A cysteine in a loop of the target, a DUF1364 family protein, is the landmark of this site. Other cysteines lie around it, along with helices that mix aliphatic and charged side chains. The binder is a 125-residue nanobody, numbered sequentially rather than by an antibody scheme. All structures and outcomes here are computed predictions, not measurements, and real binding may differ.

Target sequence: MAIYRSKKWLAAVGQIERCVLCGAWGTQVAHRNEGKGMGLKTDDCATAALCVCCHESIDNGNKLNREERRHLMDRAIVLTVIEVARRGLVVPA

Starting nanobody, the first baseline: QVQLQESGGGLVQAGGSLRLSCTTSGFTVDILILSWFRQAPGEEREFVGEIHALSGKTRYADSVKGRFTISRDNAKNTFYLQMNSLKTEDTAVYYCARNRVSVRDGRLIFTLDPWGQGTQVTVSS

Co-folded model of the target and the binder:
């Protein structure tokens, strides 16, 4: 199964200005890393708009166990998809 | 499912110090921003400061900057507001609240929910 790549999807996520987890101004596009064990990015649709603090804590933080990082990241992806869809930034084909 | 409870309020003389606690329970991984507010009689609630639970970064209202410090314990179930150099203007009920993104009518909004029940701080001259 090919990895889903979409510059349009990443650009849409990049338009979300506030962290979908904590509301802080200034975001990065963060890929879900669960499900890939070889350093490859996951599908571009499995991304979230996160501030630096949340992104680093989920990817590399030692304050959270694996299940907590997975929970926060998956919640962030869901909230990001809602925002992308509600703002009409990407539409189903 | 997240619950917050303040404690540590009381009467203190101007120039003194007091430490408030916000004890958390329930699904506390969802507490990413913990904010402190205060409300003096007849006034609206005023932002005091907040801490990002993961990074430990803090920010404060100008009126308390340099005098108040927010921190979190090692067990991660209690947040503190250390108040130094207290002034009579600091007299208020102090509240802690979780600040989070939620969904309302299919839209993302930022809400302070839940709130603690509040603890009274009285600074006498």
């Amino acid at each position: 199964m090919a990895i889903y790549r979409s510059k349009k999807w990443l650009a849409a996520v990049g338009q979300i200005e506030r962290c979908v987890l904590c509301g802080a101004w200034g975001t990065q596009v963060a890929h879900r890393n669960e499900g890939k064990g070889m350093g490859l990015k996951t599908d571009d649709c499995a991304t979230a708009a996160l501030c630096v603090c949340c992104h680093e804590s989920i990817d590399n933080g030692n304050k959270l166990n694996r299940e907590e990082r997975r929970h926060l990241m998956d919640r962030a992806i869901v909230l990001t998809v809602i925002e992308v869809a509600r703002r009409g930034l990407v539409v189903p084909a | 499912q997240v619950q917050l409870q303040e404690s540590g309020g009381g009467l203190v003389q101007a120039g003194g110090s007091l430490r408030l606690s916000c004890t958390t329970s329930g699904f506390t991984v969802d507490i990413l921003i913990l904010s402190w507010f205060r409300q003096a009689p007849g006034e609206e609630r005023e932002f005091v400061g907040e801490i990002h639970a993961l990074s430990g970064k803090t920010r404060y209202a100008d009126s308390v900057k340099g005098r108040f410090t927010i921190s979190r314990d090692n067990a991660k179930n209690t947040f503190y507001l250390q108040m130094n150099s207290l002034k009579t203007e600091d007299t208020a009920v102090y509240y802690c609240a979780r600040n989070r993104v939620s969904v309302r009518d299919g839209r993302l909004i930022f809400t302070l929910d839940p709130w603690g029940q509040g603890t009274q701080v009285t600074v006498s001259s």

## Mutant 1: position 29

Carrying p.Val29Asn, the nanobody is predicted to bind worse than the baseline. Its Val29, in CDR1, rests against target Glu68 and Leu72, whereas the asparagine version cannot be placed reliably on the target. A polar amide probably gains too little beside a leucine to pay for shedding its water. Valine stays.

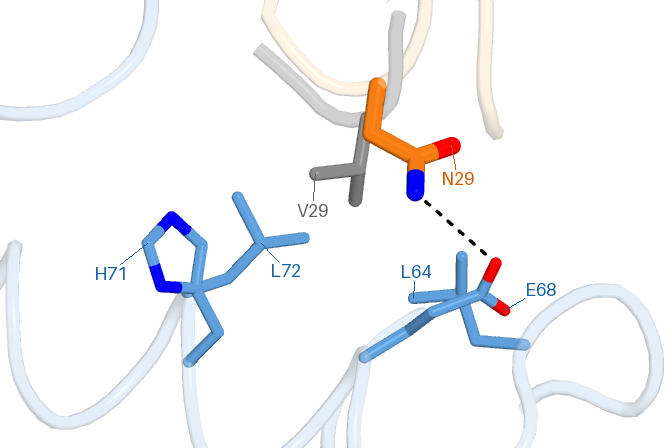
The p.Val29Asn site, with the old side chain in gray, the new one in orange, and target Leu64, Glu68, His71 and Leu72 in blue. Each close-up shows one of several predicted models, with close polar atoms joined by dashes; the text follows the consensus of the predictions, so the two can differ.

## Mutant 2: positions 27, 54 and 108

Following p.Phe27Tyr, p.Leu54Ile and p.Leu108Ile, modelled binding is weaker. In the baseline, CDR1 Phe27 lies against target His71, and CDR3 Leu108 against target Leu79 and Glu83. CDR2 Leu54 meets target Ser57 and Leu64 and makes a backbone hydrogen bond to Lys63. Adding a hydroxyl and moving methyl branches look conservative, yet the mutant has no dependable binding geometry. We cannot single out a culprit, and none of the substitutions is kept.

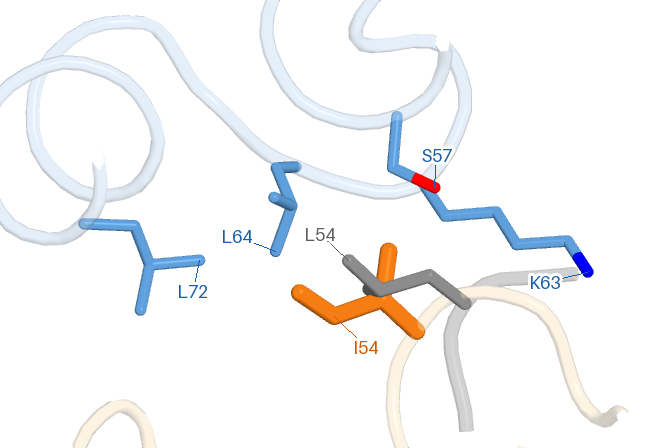
The p.Leu54Ile substitution beside target Ser57, Lys63, Leu64 and Leu72.

## Mutant 3: position 55

With p.Ser55Thr, the nanobody is expected to be a weaker binder than the baseline. Either residue at this CDR2 position touches target Cys53, so the visible cost falls elsewhere: binder Leu54 loses its backbone hydrogen bond to target Lys63, and binder Val101 leaves target Leu21. The extra methyl may disturb how the loops seat. Serine is retained.

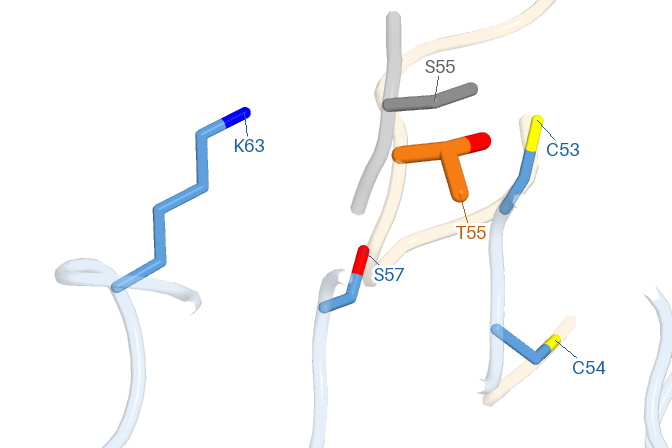
The p.Ser55Thr substitution with target Cys53, Cys54, Ser57 and Lys63.

## Mutant 4: position 33

Applied to the baseline, p.Ile33Pro yields a far looser binder in the prediction. Ile33 of CDR1 sits against Cys22, the target's loop cysteine, and with proline no convincing complex emerges. Proline removes the backbone NH and restricts the chain's geometry, so it may distort CDR1 as well as shorten the side chain's reach. The substitution is dropped.

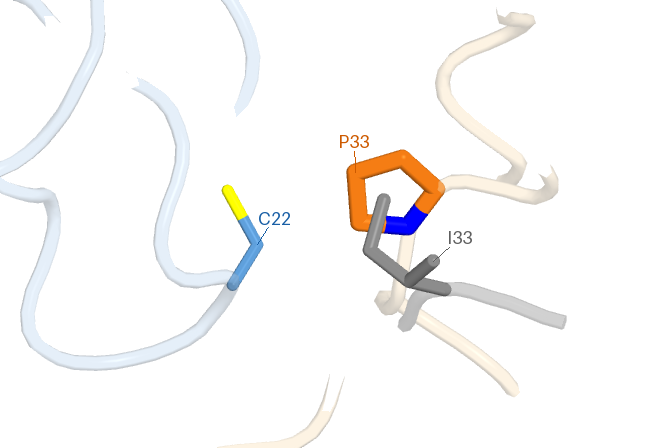
The p.Ile33Pro substitution next to target Cys22.

## Mutant 5: position 100

In this model, p.Arg100Glu appears to leave the nanobody worse at binding. Arg100 of CDR3 lies close to target Arg75, so on paper a charge reversal should turn repulsion into attraction. Instead the nanobody's placement becomes uncertain. The contacts do not explain why, and arginine remains.

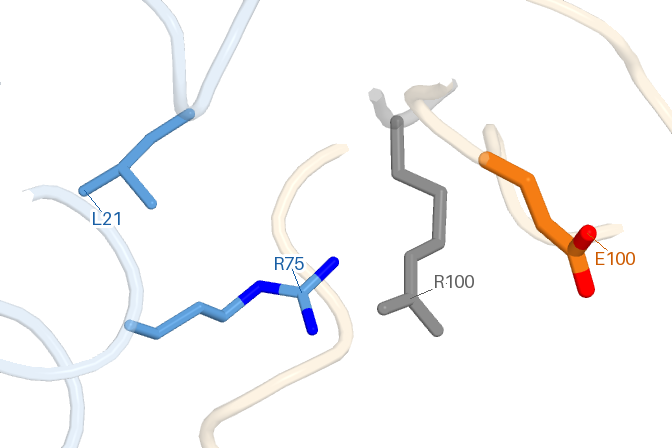
The p.Arg100Glu substitution with target Leu21 and Arg75.

## Mutant 6: position 32

For p.Leu32Pro, the computed verdict is greatly weakened binding relative to the baseline. Leu32 in CDR1 nestles against target Leu21 and Leu72, spanning a loop and a helix. The proline mutant finds no well-defined position, plausibly because it gives up this hydrophobic fit while constraining the backbone. Leucine stays.

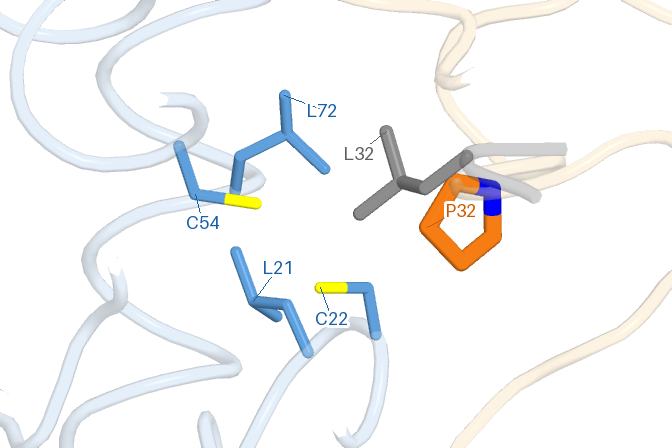
The p.Leu32Pro substitution among target Leu21, Cys22, Cys54 and Leu72.

## Mutant 7: position 33

Carrying p.Ile33Phe, the nanobody is predicted to bind far worse than the baseline. Where isoleucine meets target Cys22, phenylalanine gives no trustworthy arrangement to inspect. Hydrophobicity alone seems insufficient here, and a broad, rigid ring may simply not fit. The baseline is unchanged.

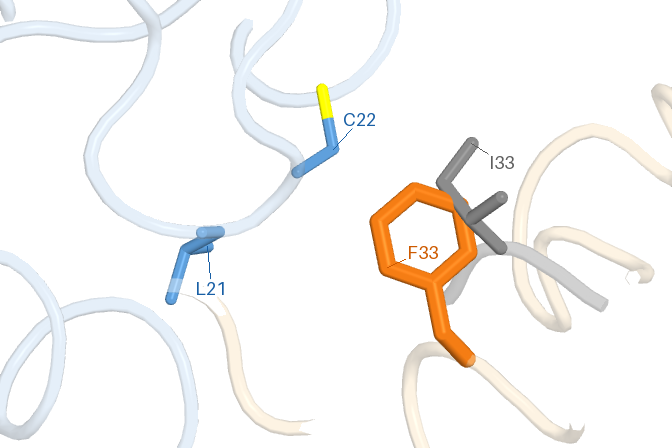
The p.Ile33Phe substitution beside target Leu21 and Cys22.

## Mutant 8: position 108

Following p.Leu108Val, the nanobody is expected to bind more strongly. The shorter CDR3 side chain keeps target Leu79 and Glu83 and adds Ile82. Elsewhere, binder Arg100 is no longer close to target Arg75, and binder His52 loses target Cys22. Valine may let the loop settle closer to the helix. Isoleucine, also beta-branched but larger, came with other changes in mutant 2 and offers no clean comparison. Val108 enters the baseline.

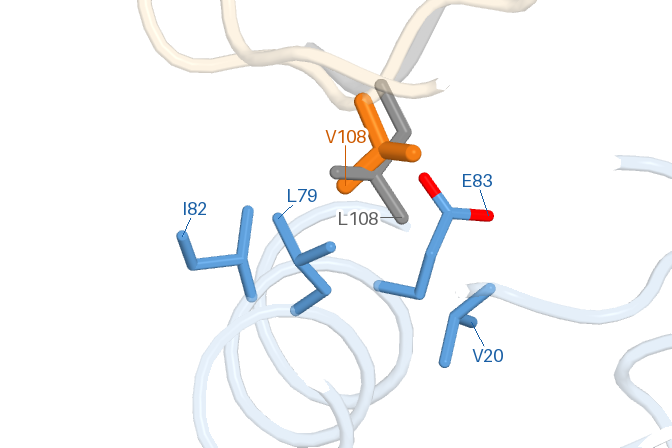
The p.Leu108Val substitution with target Val20, Leu79, Ile82 and Glu83.

## Mutant 9: position 29

With p.Val29Leu, the modelled nanobody is probably a stronger binder than the baseline. In the current complex, Val29 contacts only target Leu72, while leucine reaches Glu68 too. Taken with the asparagine result, this suggests that the helix favors a nonpolar partner large enough to cover both its leucine and the methylenes of its glutamate. Leu29 is carried forward.

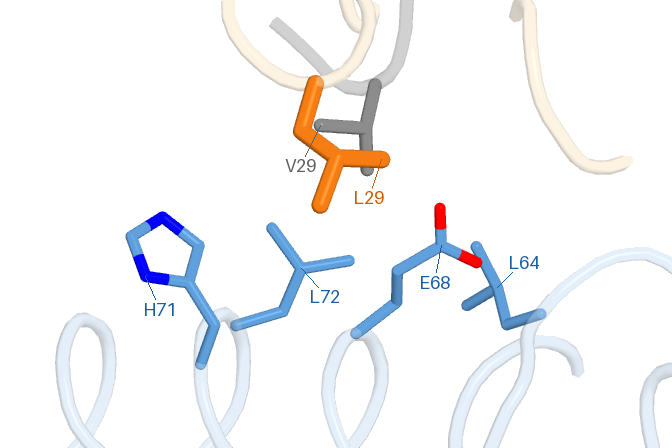
The p.Val29Leu substitution facing target Leu64, Glu68, His71 and Leu72.

## Mutant 10: position 99

Introducing p.Asn99Leu yields a much looser predicted binder. Asn99 in CDR3 only grazes target Cys22, and leucine does little more, brushing Cys22 and Gly23. The larger changes are indirect. Binder Asp30 gains a salt bridge to target Arg75, and binder His52 and Leu54 pick up target Cys22 and Leu72, respectively.

Against that, CDR3 loses the backbone hydrogen bonds from Val101 to target Arg75 and from Gly106 to target Arg86, along with the contact of Val108 with target Ile82. The seating of CDR3 seems to matter more than those gains. Asparagine stays.

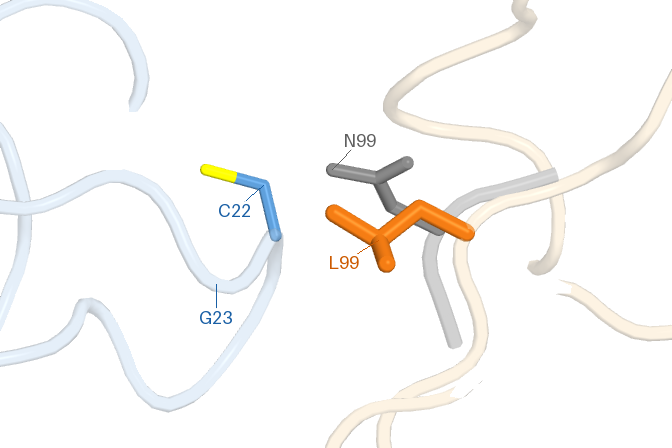
The p.Asn99Leu substitution near target Cys22 and Gly23.

## Mutant 11: positions 33, 53 and 110

In this model, p.Ile33Met, p.Ala53Thr and p.Phe110Tyr together appear to leave the nanobody better at binding. Met33 keeps target Cys22 but gives up the contact that isoleucine has with Ala24 in the baseline. Position 53 in CDR2 has no consistent target partner as either residue. In CDR3, Tyr110 preserves the ring's packing against target Arg18 and Gly23 and adds a hydrogen bond to the Arg18 backbone, as its new hydroxyl would allow. Binder His52 also regains target Cys22.

The hydrogen bond is an appealing explanation, but this mutant alone cannot apportion credit. All three substitutions join the baseline.

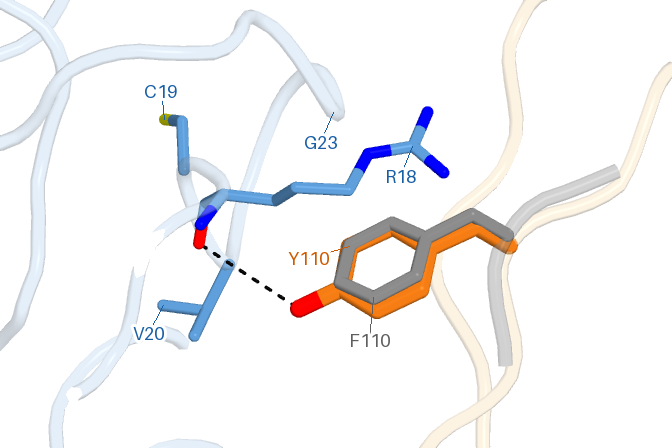
The p.Phe110Tyr substitution with target Arg18, Cys19, Val20 and Gly23.

## Mutant 12: positions 32, 55 and 110

For p.Leu32Thr, p.Ser55Phe and p.Tyr110Phe, the prediction is sharply weakened binding. The complex is too uncertain to read, so we can only reason from the baseline. Threonine offers less nonpolar surface where Leu32 meets target Leu21, Cys22 and Leu72. Phe55 brings bulk where serine touches target Cys53, and Phe110 lacks the hydroxyl to bond with the target's Arg18 backbone. Any of these could contribute, and the set is discarded.

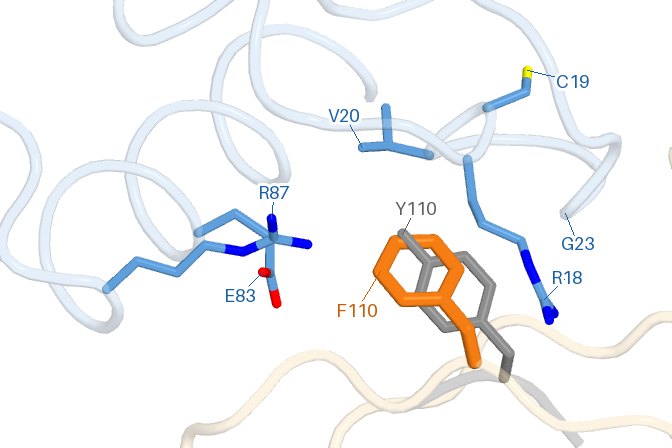
The p.Tyr110Phe substitution with target Arg18, Cys19, Val20, Gly23, Glu83 and Arg87.

## Mutant 13: positions 33, 101 and 110

Carrying p.Met33Val, p.Val101Ala and p.Tyr110Arg, the nanobody is computed to bind far worse than the baseline. Val33 scarcely reaches target Cys22. In CDR3, Val101 covers target Val20, Leu21 and Cys22 and makes a backbone hydrogen bond to Arg75, but alanine retains only Cys22. Arg110 hydrogen bonds to the backbone of that cysteine, abandoning tyrosine's hold on target Arg18 and Gly23.

The whole nanobody shifts. Its Leu54 gains target Cys54 and Leu72, and its framework Lys76 bonds to the target's Lys63 backbone. Meanwhile binder Leu32 leaves target Cys22, and binder His52 leaves target Cys53 and Cys54. Thinner packing over the target loop is a likely cause, though the substitutions cannot be separated. None is kept.

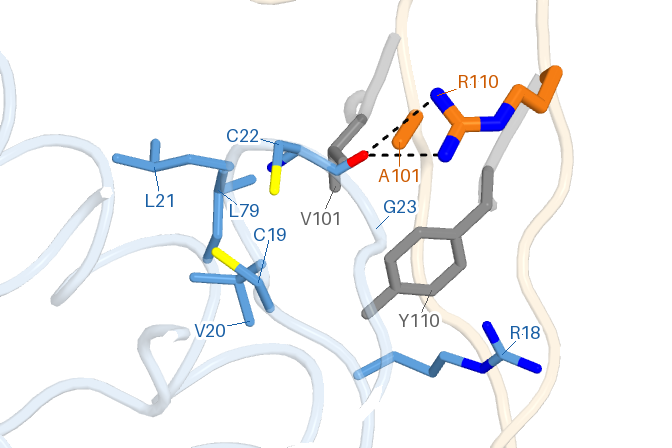
The p.Val101Ala and p.Tyr110Arg substitutions with target Arg18 through Gly23 and Leu79.

## Mutant 14: position 103

Following p.Val103Ile, the nanobody is predicted to bind about as strongly as before. Valine at this CDR3 position skims target Leu79 and Ile82, and the longer isoleucine makes full contact with both. The chemistry is well matched, but the added packing brings no clear benefit, and the contacts do not say why. The baseline keeps valine.

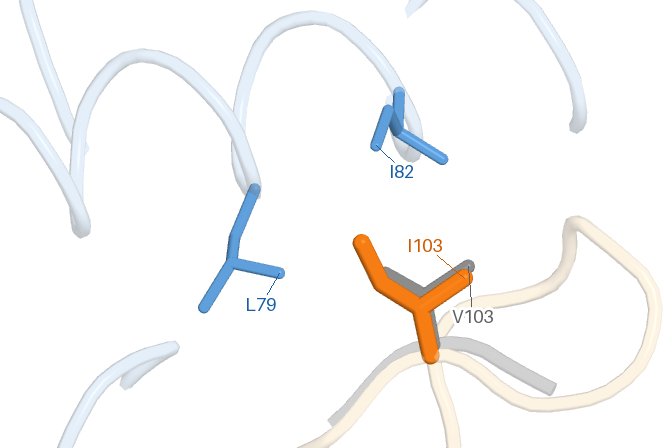
The p.Val103Ile substitution beside target Leu79 and Ile82.

## Mutant 15: position 29

With p.Leu29Ile, the modelled nanobody probably binds no differently from the baseline. Both isomers lie against target Glu68, His71 and Leu72. This surface appears to care more about size and nonpolar character than about where the side chain branches. Leucine remains.

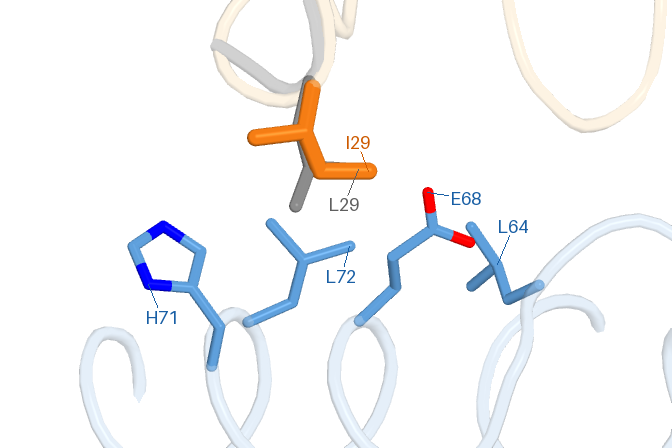
The p.Leu29Ile substitution facing target Leu64, Glu68, His71 and Leu72.

## Mutant 16: position 33

Applied to the baseline, p.Met33Ile yields a far looser binder in the model. Both residues contact target Cys22, so the contacts do not account for the drop. This reversion does isolate position 33, however, showing that methionine matters when Thr53 and Tyr110 are present. Its flexible, unbranched thioether may fit against the cysteine in a way that branched or ring-shaped side chains cannot. Met33 stays.

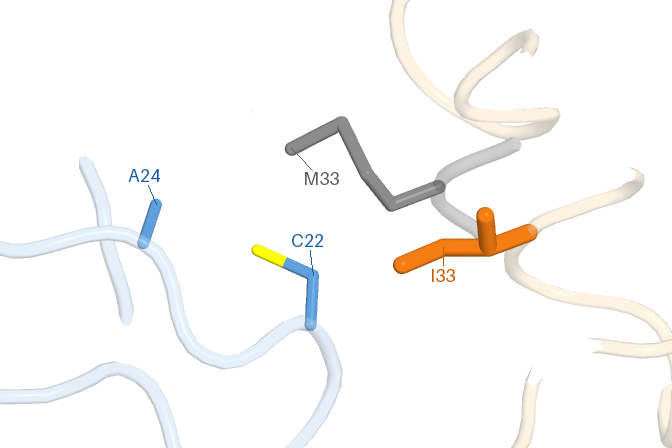
The p.Met33Ile substitution with target Cys22 and Ala24.

## Mutant 17: positions 29, 32 and 110

In this model, p.Leu29Pro, p.Leu32Pro and p.Tyr110Phe appear to leave the nanobody much worse at binding, with no reliable placement on the target. The prolines replace CDR1 leucines that together cover target Leu21, Cys22, Glu68, His71 and Leu72, while phenylalanine forfeits the hydroxyl near target Arg18. Pro32 was very damaging alone in mutant 6 and could suffice here, so we learn little about the other two. All are dropped.

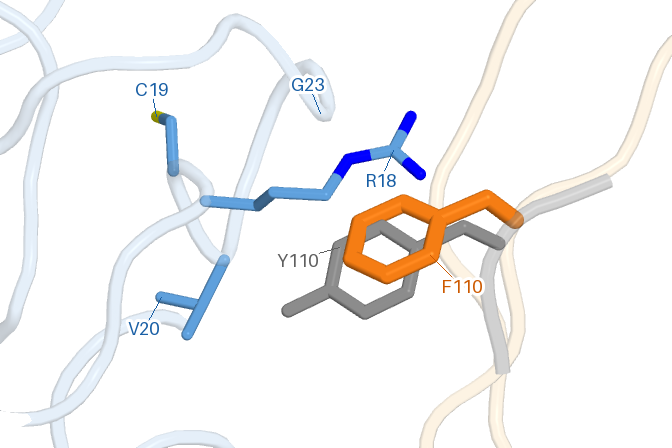
The p.Tyr110Phe substitution beside target Arg18, Cys19, Val20 and Gly23.

## The resulting nanobody

The best design is mutant 11, which differs from the start by p.Val29Leu, p.Ile33Met, p.Ala53Thr, p.Leu108Val and p.Phe110Tyr. It is predicted to bind far better than the starting nanobody, and its interface is modelled with confidence.

Final sequence: QVQLQESGGGLVQAGGSLRLSCTTSGFTLDILMLSWFRQAPGEEREFVGEIHTLSGKTRYADSVKGRFTISRDNAKNTFYLQMNSLKTEDTAVYYCARNRVSVRDGRVIYTLDPWGQGTQVTVSS

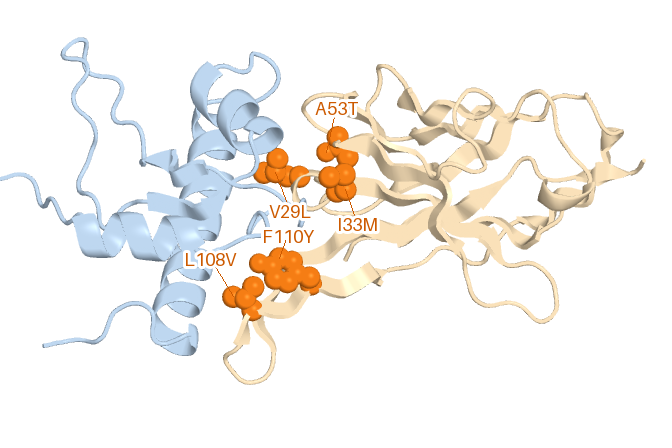
The whole final complex, with the target in pale blue, the nanobody in pale orange and the side chains that differ from the start as orange spheres.

## What this target wants

The predictions favor close nonpolar packing around target Cys22, supplied by binder Leu32, Met33 and Val101, with the clearest evidence for flexible methionine at 33. Binder position 29 does best with leucine or isoleucine against the helix bearing target Leu72, and position 108 with compact valine against target Leu79, Ile82 and Glu83. Tyrosine at binder 110 offers both a ring and a hydrogen bond to target Arg18, although neither it nor Thr53 is tested alone. In CDR2, His52, Ser55 and Lys57 gather around target Cys53, with serine preferred to threonine at 55. Backbone hydrogen bonds from binder Leu54, Val101 and Gly106 to target Lys63, Arg75 and Arg86, respectively, complete the interface.

On the binder, the predictions argue against proline at 32 or 33, phenylalanine or a return to isoleucine at 33, asparagine at 29, leucine at 99 and glutamate at 100. They favor side chains that fit while leaving the loops seated, since an added contact or a seemingly complementary charge does not by itself improve predicted binding.